A flat, greasy patch ringed by charge and exposed backbone is an awkward surface to grip. The target, a DUF4265 domain-containing protein from Paenibacillus baekrokdamisoli, presents one here: F33, L69, F98 and L101 offer hydrophobic surface, while E11, D50 and K72 bring charge to its edges. A binder has to cover the grease, satisfy the polar groups around it and still fit closely. The binder here is a nanobody, a single antibody domain that reaches its target mainly through three loops, CDR1, CDR2 and CDR3.

Every structure and binding effect described here is computed from predicted models; none has been measured.

Target sequence: MQLCFDGMGREIEILDVTQIDVDTVRMEENPIFTDRVSFGDIIKVREDKDTYHYIETLKKSKLARYTWLLTKEASESQALMELKNQVMRMNGNFQQVFGGLVIINVPVDSEFNVEEAINNIVER

Starting nanobody: QVQLVESGGGLVQAGGSLRLSCAASGSITTILMMGWYRQAPGKQRELVAAIYLYDILNYADSVKGRFTISRDNAKNTVYLQMNSLKPGDTAVYYCNLADFGRRRISNYWGQGTQVTVSS

The predicted pose of the binder on its target:
């Protein structure tokens, strides 16, 4: 779905969603250029031609969102792949964009320390 | 603020070639991505080609083997060599840059350049 979050039609992202109702979608990935909306959020949108404009968040996911810019070595490491698998097993989300940018969502009630896990990968 | 200056679009016969250029200037911190999107009438904007961090390349399946993206890091300039052009490549081509600075990701778009491929 082609989504716009700036109200002006200038900031457009093509994002996976699940249609919930005629004007309501669930986000299946994090927008990159805004933290207003995250993976798992249910949002109201308005269609204008080929673009869907963000109106409001109807329900926020119970996930915490974290973002890191990693070195080349860390971004290509087996340790990062293992972290991805761990995050997915706890019903989180893992996105790696632009080669080295990592966005992670984990349940807010999780005892998993994402920052510590990333630090252990980067410090190697 | 980052400014993107595009050049190289135009009208070309099918089977022909064009080279697009995009020069970035302004307050650039860390370029996450430079690349090209296109939008044909009645279609959504789609990725054509991008250079990510660490020289990772990404091409749309429809252009693989025909288009080549490259960059000049010293000039913050990205190029798109478009060979074996088809009428289906007709679109407005947009330069795109993502920058990481001040703990946020900023997105910048060029004004777009028309590419028209006649049969």

Residues are numbered sequentially along each chain. In the starting model, the nanobody's L32 and M33 (CDR1) and A98 (CDR3) meet the target's F98, with L32 also reaching L69. In CDR2, L53 pairs backbone to backbone with F98, and Y54 lies across T71, K72 and G99. In CDR3, I105 fills a space by I32, F33 and L101. Each round mutates the parent, the best design so far.

## Round 1: Y54→M + I56→R + F100→W + S106→N

In the parent, Y54 hydrogen-bonds to the backbone of the target's L70 and K72 and covers T71, K72 and G99. I56, also in CDR2, just grazes G99. In CDR3, F100 rests on L69 and S106 sits at the fringe of F33.

Computed binding goes far down, and the parent stays. The model finds no trustworthy placement, so new contacts can't be read. One likely factor is that methionine has neither tyrosine's ring nor its hydroxyl, but four mutations arrive together and the blame can't be divided.

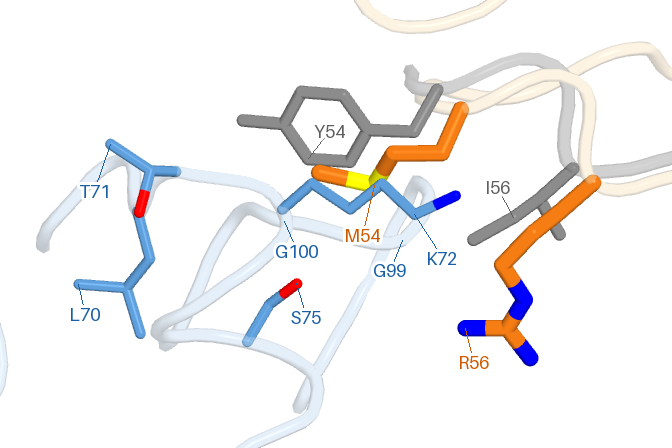
Y54→M and I56→R in CDR2, drawn with the target's L70, T71, K72, S75, G99 and G100. Throughout, dashed lines are the polar contacts of just the one model drawn; the description keeps to bonds found in a majority of the models.

## Round 2: Y52→E + R103→N

Y52 is a CDR2 residue lying against the target's F98. R103, in CDR3, has no steady contact with the target.

The pair ranks better than the parent and is carried forward. E52 still touches F98, N103 still touches nothing consistently, and L53 loses its contact with G100. These contacts don't explain the predicted gain, and the two mutations aren't separated.

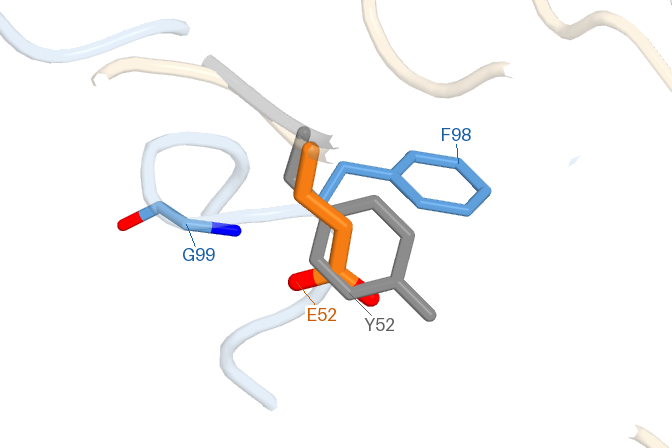
Y52→E in CDR2, beside the target's F98 and G99.

## Round 3: L32→R + S106→I

L32 is the CDR1 residue that sits on the target's L69 and F98. S106 remains at the margin of F33.

This combination is predicted to be strongly harmful, so the Round 2 design remains the parent. No reliable pose emerges. Arginine would place a positive charge where leucine met two hydrophobic side chains, which is a plausible reason for the drop, though S106→I may contribute.

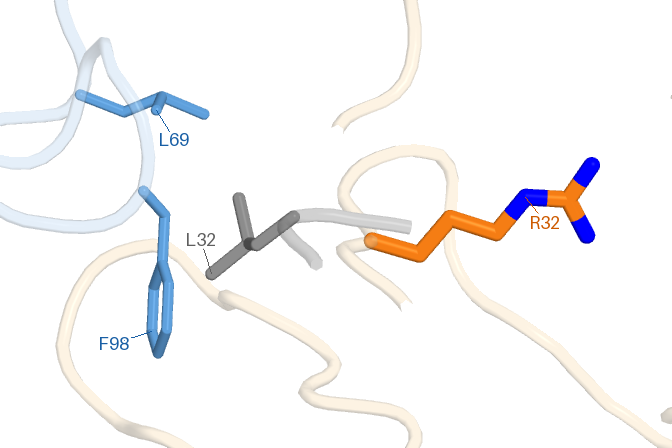
L32→R in CDR1, laid onto the earlier design's pose, with the target's L69 and F98.

## Round 4: Y54→D + F100→Y

Y54 still makes its two hydrogen bonds to the target's backbone and covers T71, K72 and G99. F100 still rests on L69.

The double mutant ranks far worse and is dropped. D54 keeps contact only with K72, while Y100 holds on to L69. The backbone pairing between L53 and the target's F98 also disappears. Aspartate's opposite charge might suit K72, but it is small and has no ring, so it probably can't replace the surface tyrosine covered.

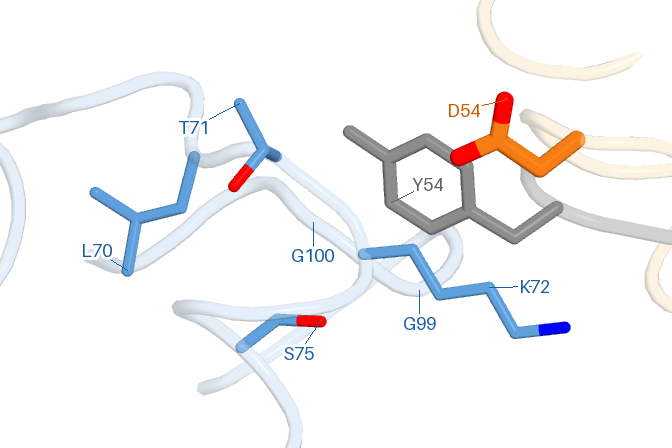
Y54→D in CDR2, with the target's L70, T71, K72, S75, G99 and G100.

## Round 5: L53→F + F100→P + I105→P

L53 pairs with the target's F98 through its backbone. F100 touches L69, and I105 fits against I32, F33 and L101.

The triple mutant is expected to reduce affinity severely, and the parent is kept. Again there is no dependable pose to inspect. Two prolines in CDR3 would restrict the loop's backbone and remove hydrophobic side chains, a likely source of trouble, but L53→F can't be cleared.

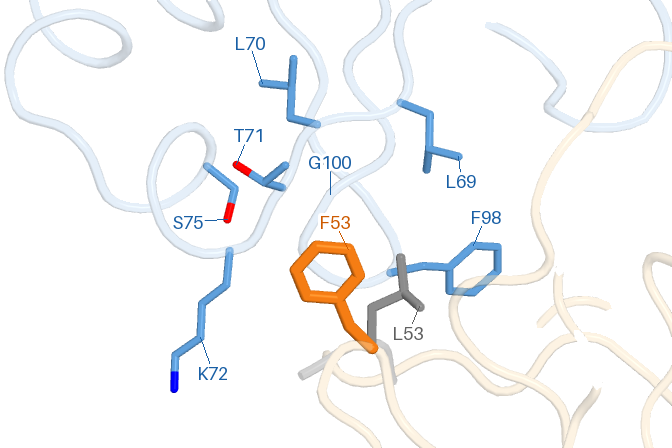
L53→F in CDR2, with the target's L69, L70, T71, K72, S75, F98 and G100.

## Round 6: T30→S + I105→V + N107→E

T30, in CDR1, has no steady contact. I105 touches the target's I32, F33 and L101. N107, near the end of CDR3, hydrogen-bonds to the backbone of I12 and lies against F33.

Computed binding is essentially unchanged, so the parent is not replaced. V105 keeps I32 and F33 but loses L101, and S30 now brushes L69. E107 retains F33 without the bond to I12. F100 gains T67 and L101, while the framework loses two hydrogen bonds, Q39 to D50 and the R45 backbone to Q2. Gains and losses may roughly cancel.

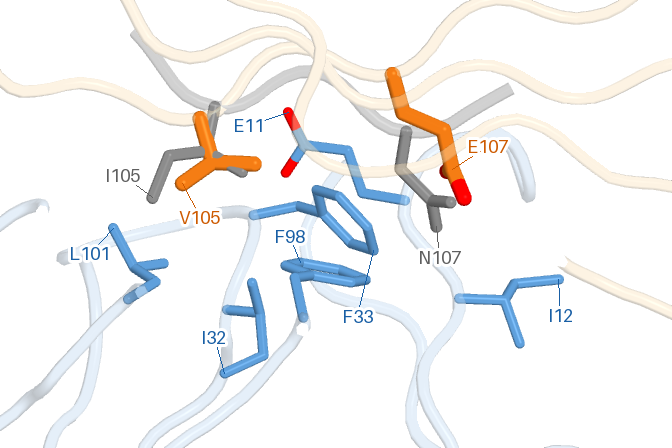
I105→V and N107→E in CDR3, with the target's E11, I12, I32, F33, F98 and L101.

## Round 7: Y54→F + I105→V + N107→Q

The parent's Y54 combines ring contacts with hydrogen bonds to the backbone of L70 and K72. I105 and N107 have the same partners as in Round 6.

This set is predicted to be helpful and becomes the parent. F54 gives up both hydrogen bonds but still covers T71, K72 and G99, and adds G100. V105 keeps all three of its neighbors, and Q107 keeps both the bond to I12 and the contact with F33. Retaining the aromatic ring at 54 may matter more than retaining its hydroxyl, though three mutations share the result.

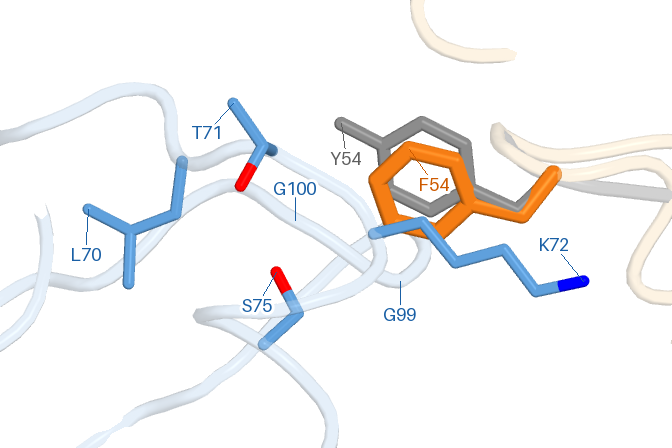
Y54→F in CDR2, with the target's L70, T71, K72, S75, G99 and G100.

## Round 8: M33→D + L53→W + F54→S

M33 is a CDR1 residue against the target's F98. L53 pairs with F98's backbone and touches G100. F54 covers T71, K72, G99 and G100.

The trio ranks far worse, leaving the Round 7 design as parent. The model gives no confident arrangement. Aspartate and serine both put polar groups where hydrophobic side chains had been, a probable cost, while the larger tryptophan adds a further unknown.

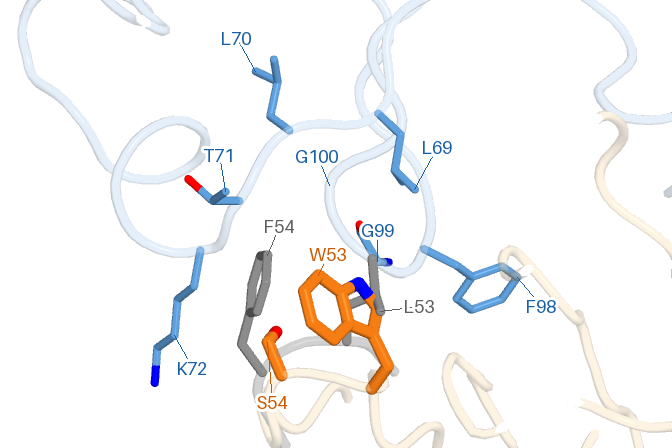
L53→W and F54→S in CDR2, with the target's L69, L70, T71, K72, F98, G99 and G100.

## Round 9: L32→F + M33→W

Both residues are in CDR1. L32 touches the target's L69, F98 and L101, and M33 touches F98.

Predicted affinity falls sharply, and the mutations are not kept. Yet F32 holds all three of its partners, W33 adds F33, and T30, L53 and F100 pick up contacts too. What goes missing is the backbone pairing of L53 with F98, the R45 backbone bond to Q2, and Q44's contact with Q2. The bulkier rings may fit only by disturbing that network.

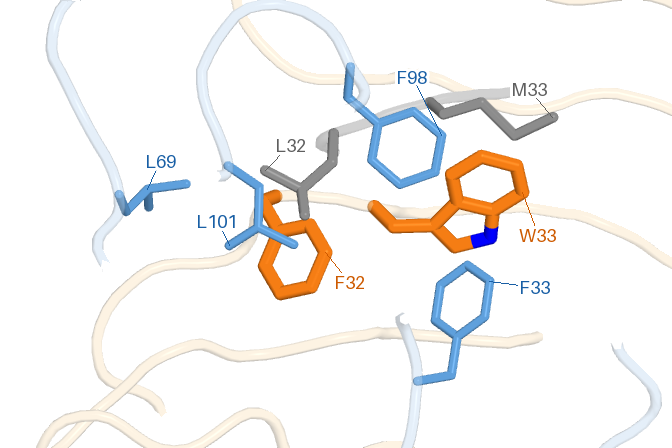
L32→F and M33→W in CDR1, with the target's F33, L69, F98 and L101.

## Round 10: T29→S + T30→N + N58→K + F100→E

T29 (CDR1) and N58 (CDR2) have no steady contact, and T30 only skims L69. F100, in CDR3, lies on the target's L69 and L101.

The combination is expected to enhance affinity and is carried forward. E100 keeps just a marginal contact with L69, and the other three positions behave as before. Elsewhere, the side chains of Q44 and W109 gain hydrogen bonds to the backbone of M1 and I12, while a few hydrophobic contacts vanish. Those new bonds may offset the lost grease, but the contacts don't settle which mutation helps.

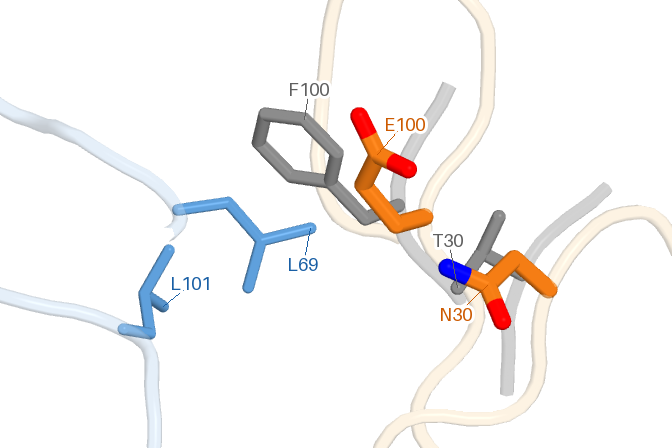
T30→N in CDR1 and F100→E in CDR3, with the target's L69 and L101.

## Round 11: L53→F + A98→G + E100→Y + S106→D

L53 pairs with F98's backbone. A98 touches the target's F33 and F98, E100 is marginal to L69, and S106 to F33.

Computed binding drops a long way, and the parent stands. F53 keeps the pairing and gains L69, and Y100 reaches L69 and L101. G98, however, loses F98 and nearly loses F33, D106 is still peripheral, and Q39's bond to D50 is gone. Glycine's missing side chain may leave a gap, though the other mutations could matter as much.

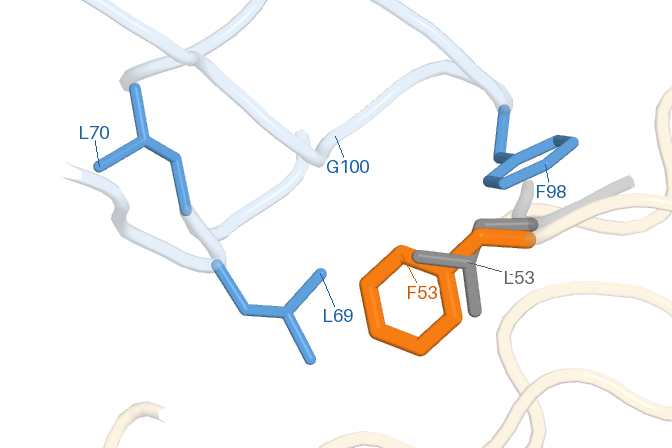
L53→F in CDR2, with the target's L69, L70, F98 and G100.

## Round 12: A98→I + R102→L

A98 is the small CDR3 residue between the target's F33 and F98. R102, also in CDR3, has no steady contact.

The pair ranks much worse and is set aside. I98 meets the same two phenylalanines, and L102 still has no steady partner, but W109 loses its hydrogen bond to I12. Isoleucine's extra bulk may crowd a space that suits alanine.

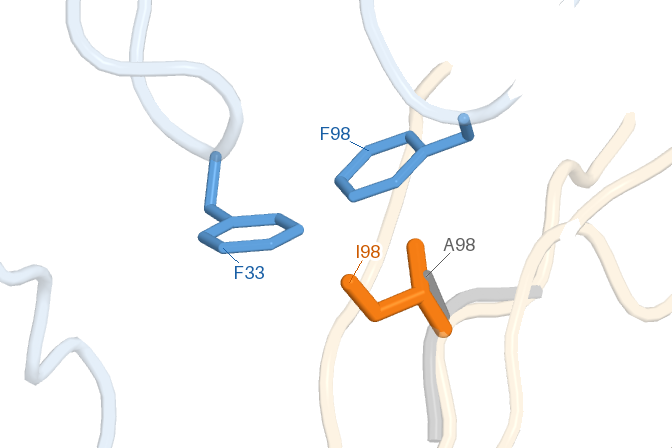
A98→I in CDR3, with the target's F33 and F98.

## Round 13: L32→F + M33→L + Q107→K

L32 touches L69 and F98, and M33 touches F98. Q107 hydrogen-bonds to the backbone of I12 and lies against F33.

These mutations are predicted to be very harmful, so the parent is unchanged. F32 adds L101, L33 keeps F98, and K107 forms a salt bridge with the target's E11. But the pose shifts, and Q107's bond to I12, Q39's to D50 and Q44's to M1 are all lost. One new charge pair probably doesn't repay those losses.

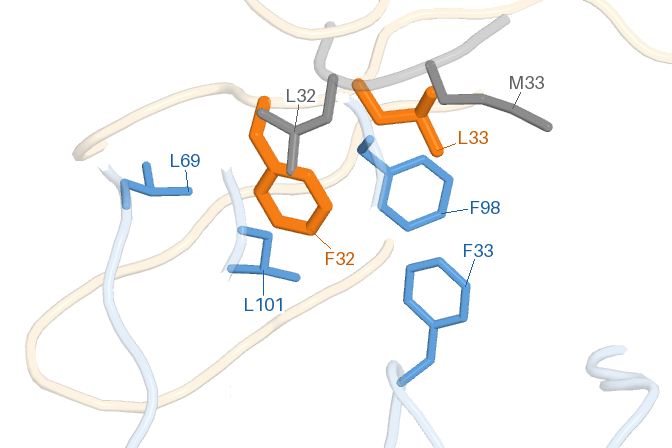
L32→F and M33→L in CDR1, with the target's F33, L69, F98 and L101.

## Round 14: N30→S + L53→Y + E100→F + S106→R

N30 and E100 each make slight contact with L69. L53 pairs with F98's backbone, and S106 sits near F33.

The set ranks far below the parent and is rejected. Y53 keeps the pairing and adds L69, and F100 covers L69 and L101. S30 loses its contact, R106 remains marginal, and the hydrogen bonds from Q39, Q44 and W109 all disappear. Added aromatic surface seems not to make up for the lost polar contacts.

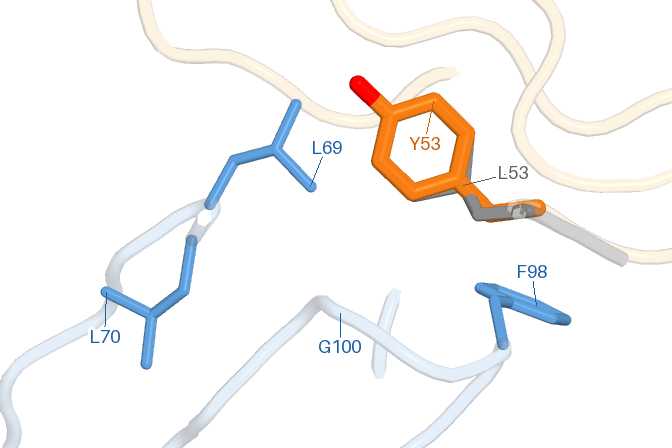
L53→Y in CDR2, with the target's L69, L70, F98 and G100.

## Round 15: M33→S + F54→Y + A98→I + Q107→E

M33 touches F98. F54 covers T71, K72, S75, G99 and G100. A98 sits by F33 and F98, and Q107 bonds to I12's backbone while touching F33.

Computed binding goes far down, and the parent is retained. The nanobody now docks differently: S33 bonds to R89, Y54 meets Q78 and M81, I98 meets N85 and M88, and E107 has only a faint contact with M88. Losing hydrophobic contact at 33 may help unseat the original pose, but no single mutation can be held responsible.

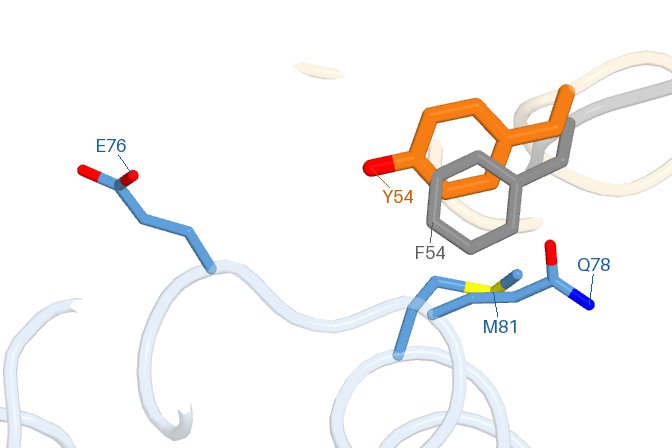
F54→Y in CDR2, with the old binder laid onto the new pose and the target's E76, Q78 and M81 drawn.

## The design that leads

The best-ranked design is the one from Round 10, which is predicted to bind far better than the start. It carries the mutations of Rounds 2, 7 and 10.

Final nanobody: QVQLVESGGGLVQAGGSLRLSCAASGSISNILMMGWYRQAPGKQRELVAAIELFDILKYADSVKGRFTISRDNAKNTVYLQMNSLKPGDTAVYYCNLADEGRNRVSQYWGQGTQVTVSS

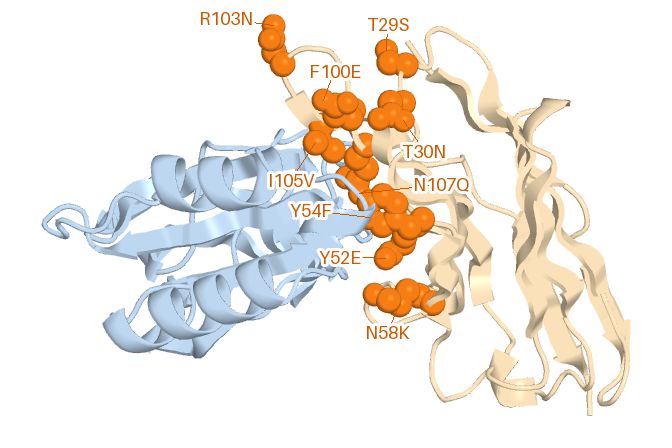
The whole final complex, with the target in pale blue, the binder in pale orange and the side chains that differ from the start as orange spheres.

## What this target wants from a binder

The predictions favor a compact hydrophobic center held in place by polar contacts. At 32 and 33 in CDR1, leucine and methionine cover L69 and F98; every round with a charged, polar or bulkier aromatic replacement there ranks far worse, as does the one with M33→L. At 53, leucine is favored over phenylalanine, tyrosine and tryptophan, even where its backbone pairing survives. At 54, an aromatic ring over T71, K72 and G99 looks valuable. Phenylalanine is in the leading design, while the rounds with methionine, aspartate or serine fare badly.

In CDR3, position 98 favors alanine, with both glycine and isoleucine appearing in losing sets. Position 105 accepts isoleucine or valine beside F33, but proline appears only in a failed round. At 107, glutamine's hydrogen bond to I12 accompanies a gain, while glutamate is neutral in one set and part of a large loss in another. Glutamate at 52 and 100 belongs to improved designs, for reasons the contacts leave open.

The main things to avoid are charge buried against L69 and F98, extra bulk in tight spots, and new contacts bought by giving up the framework's hydrogen bonds to M1, Q2, I12 and D50. No mutation was tried alone, so these are preferences drawn from combinations, not proven effects of single residues.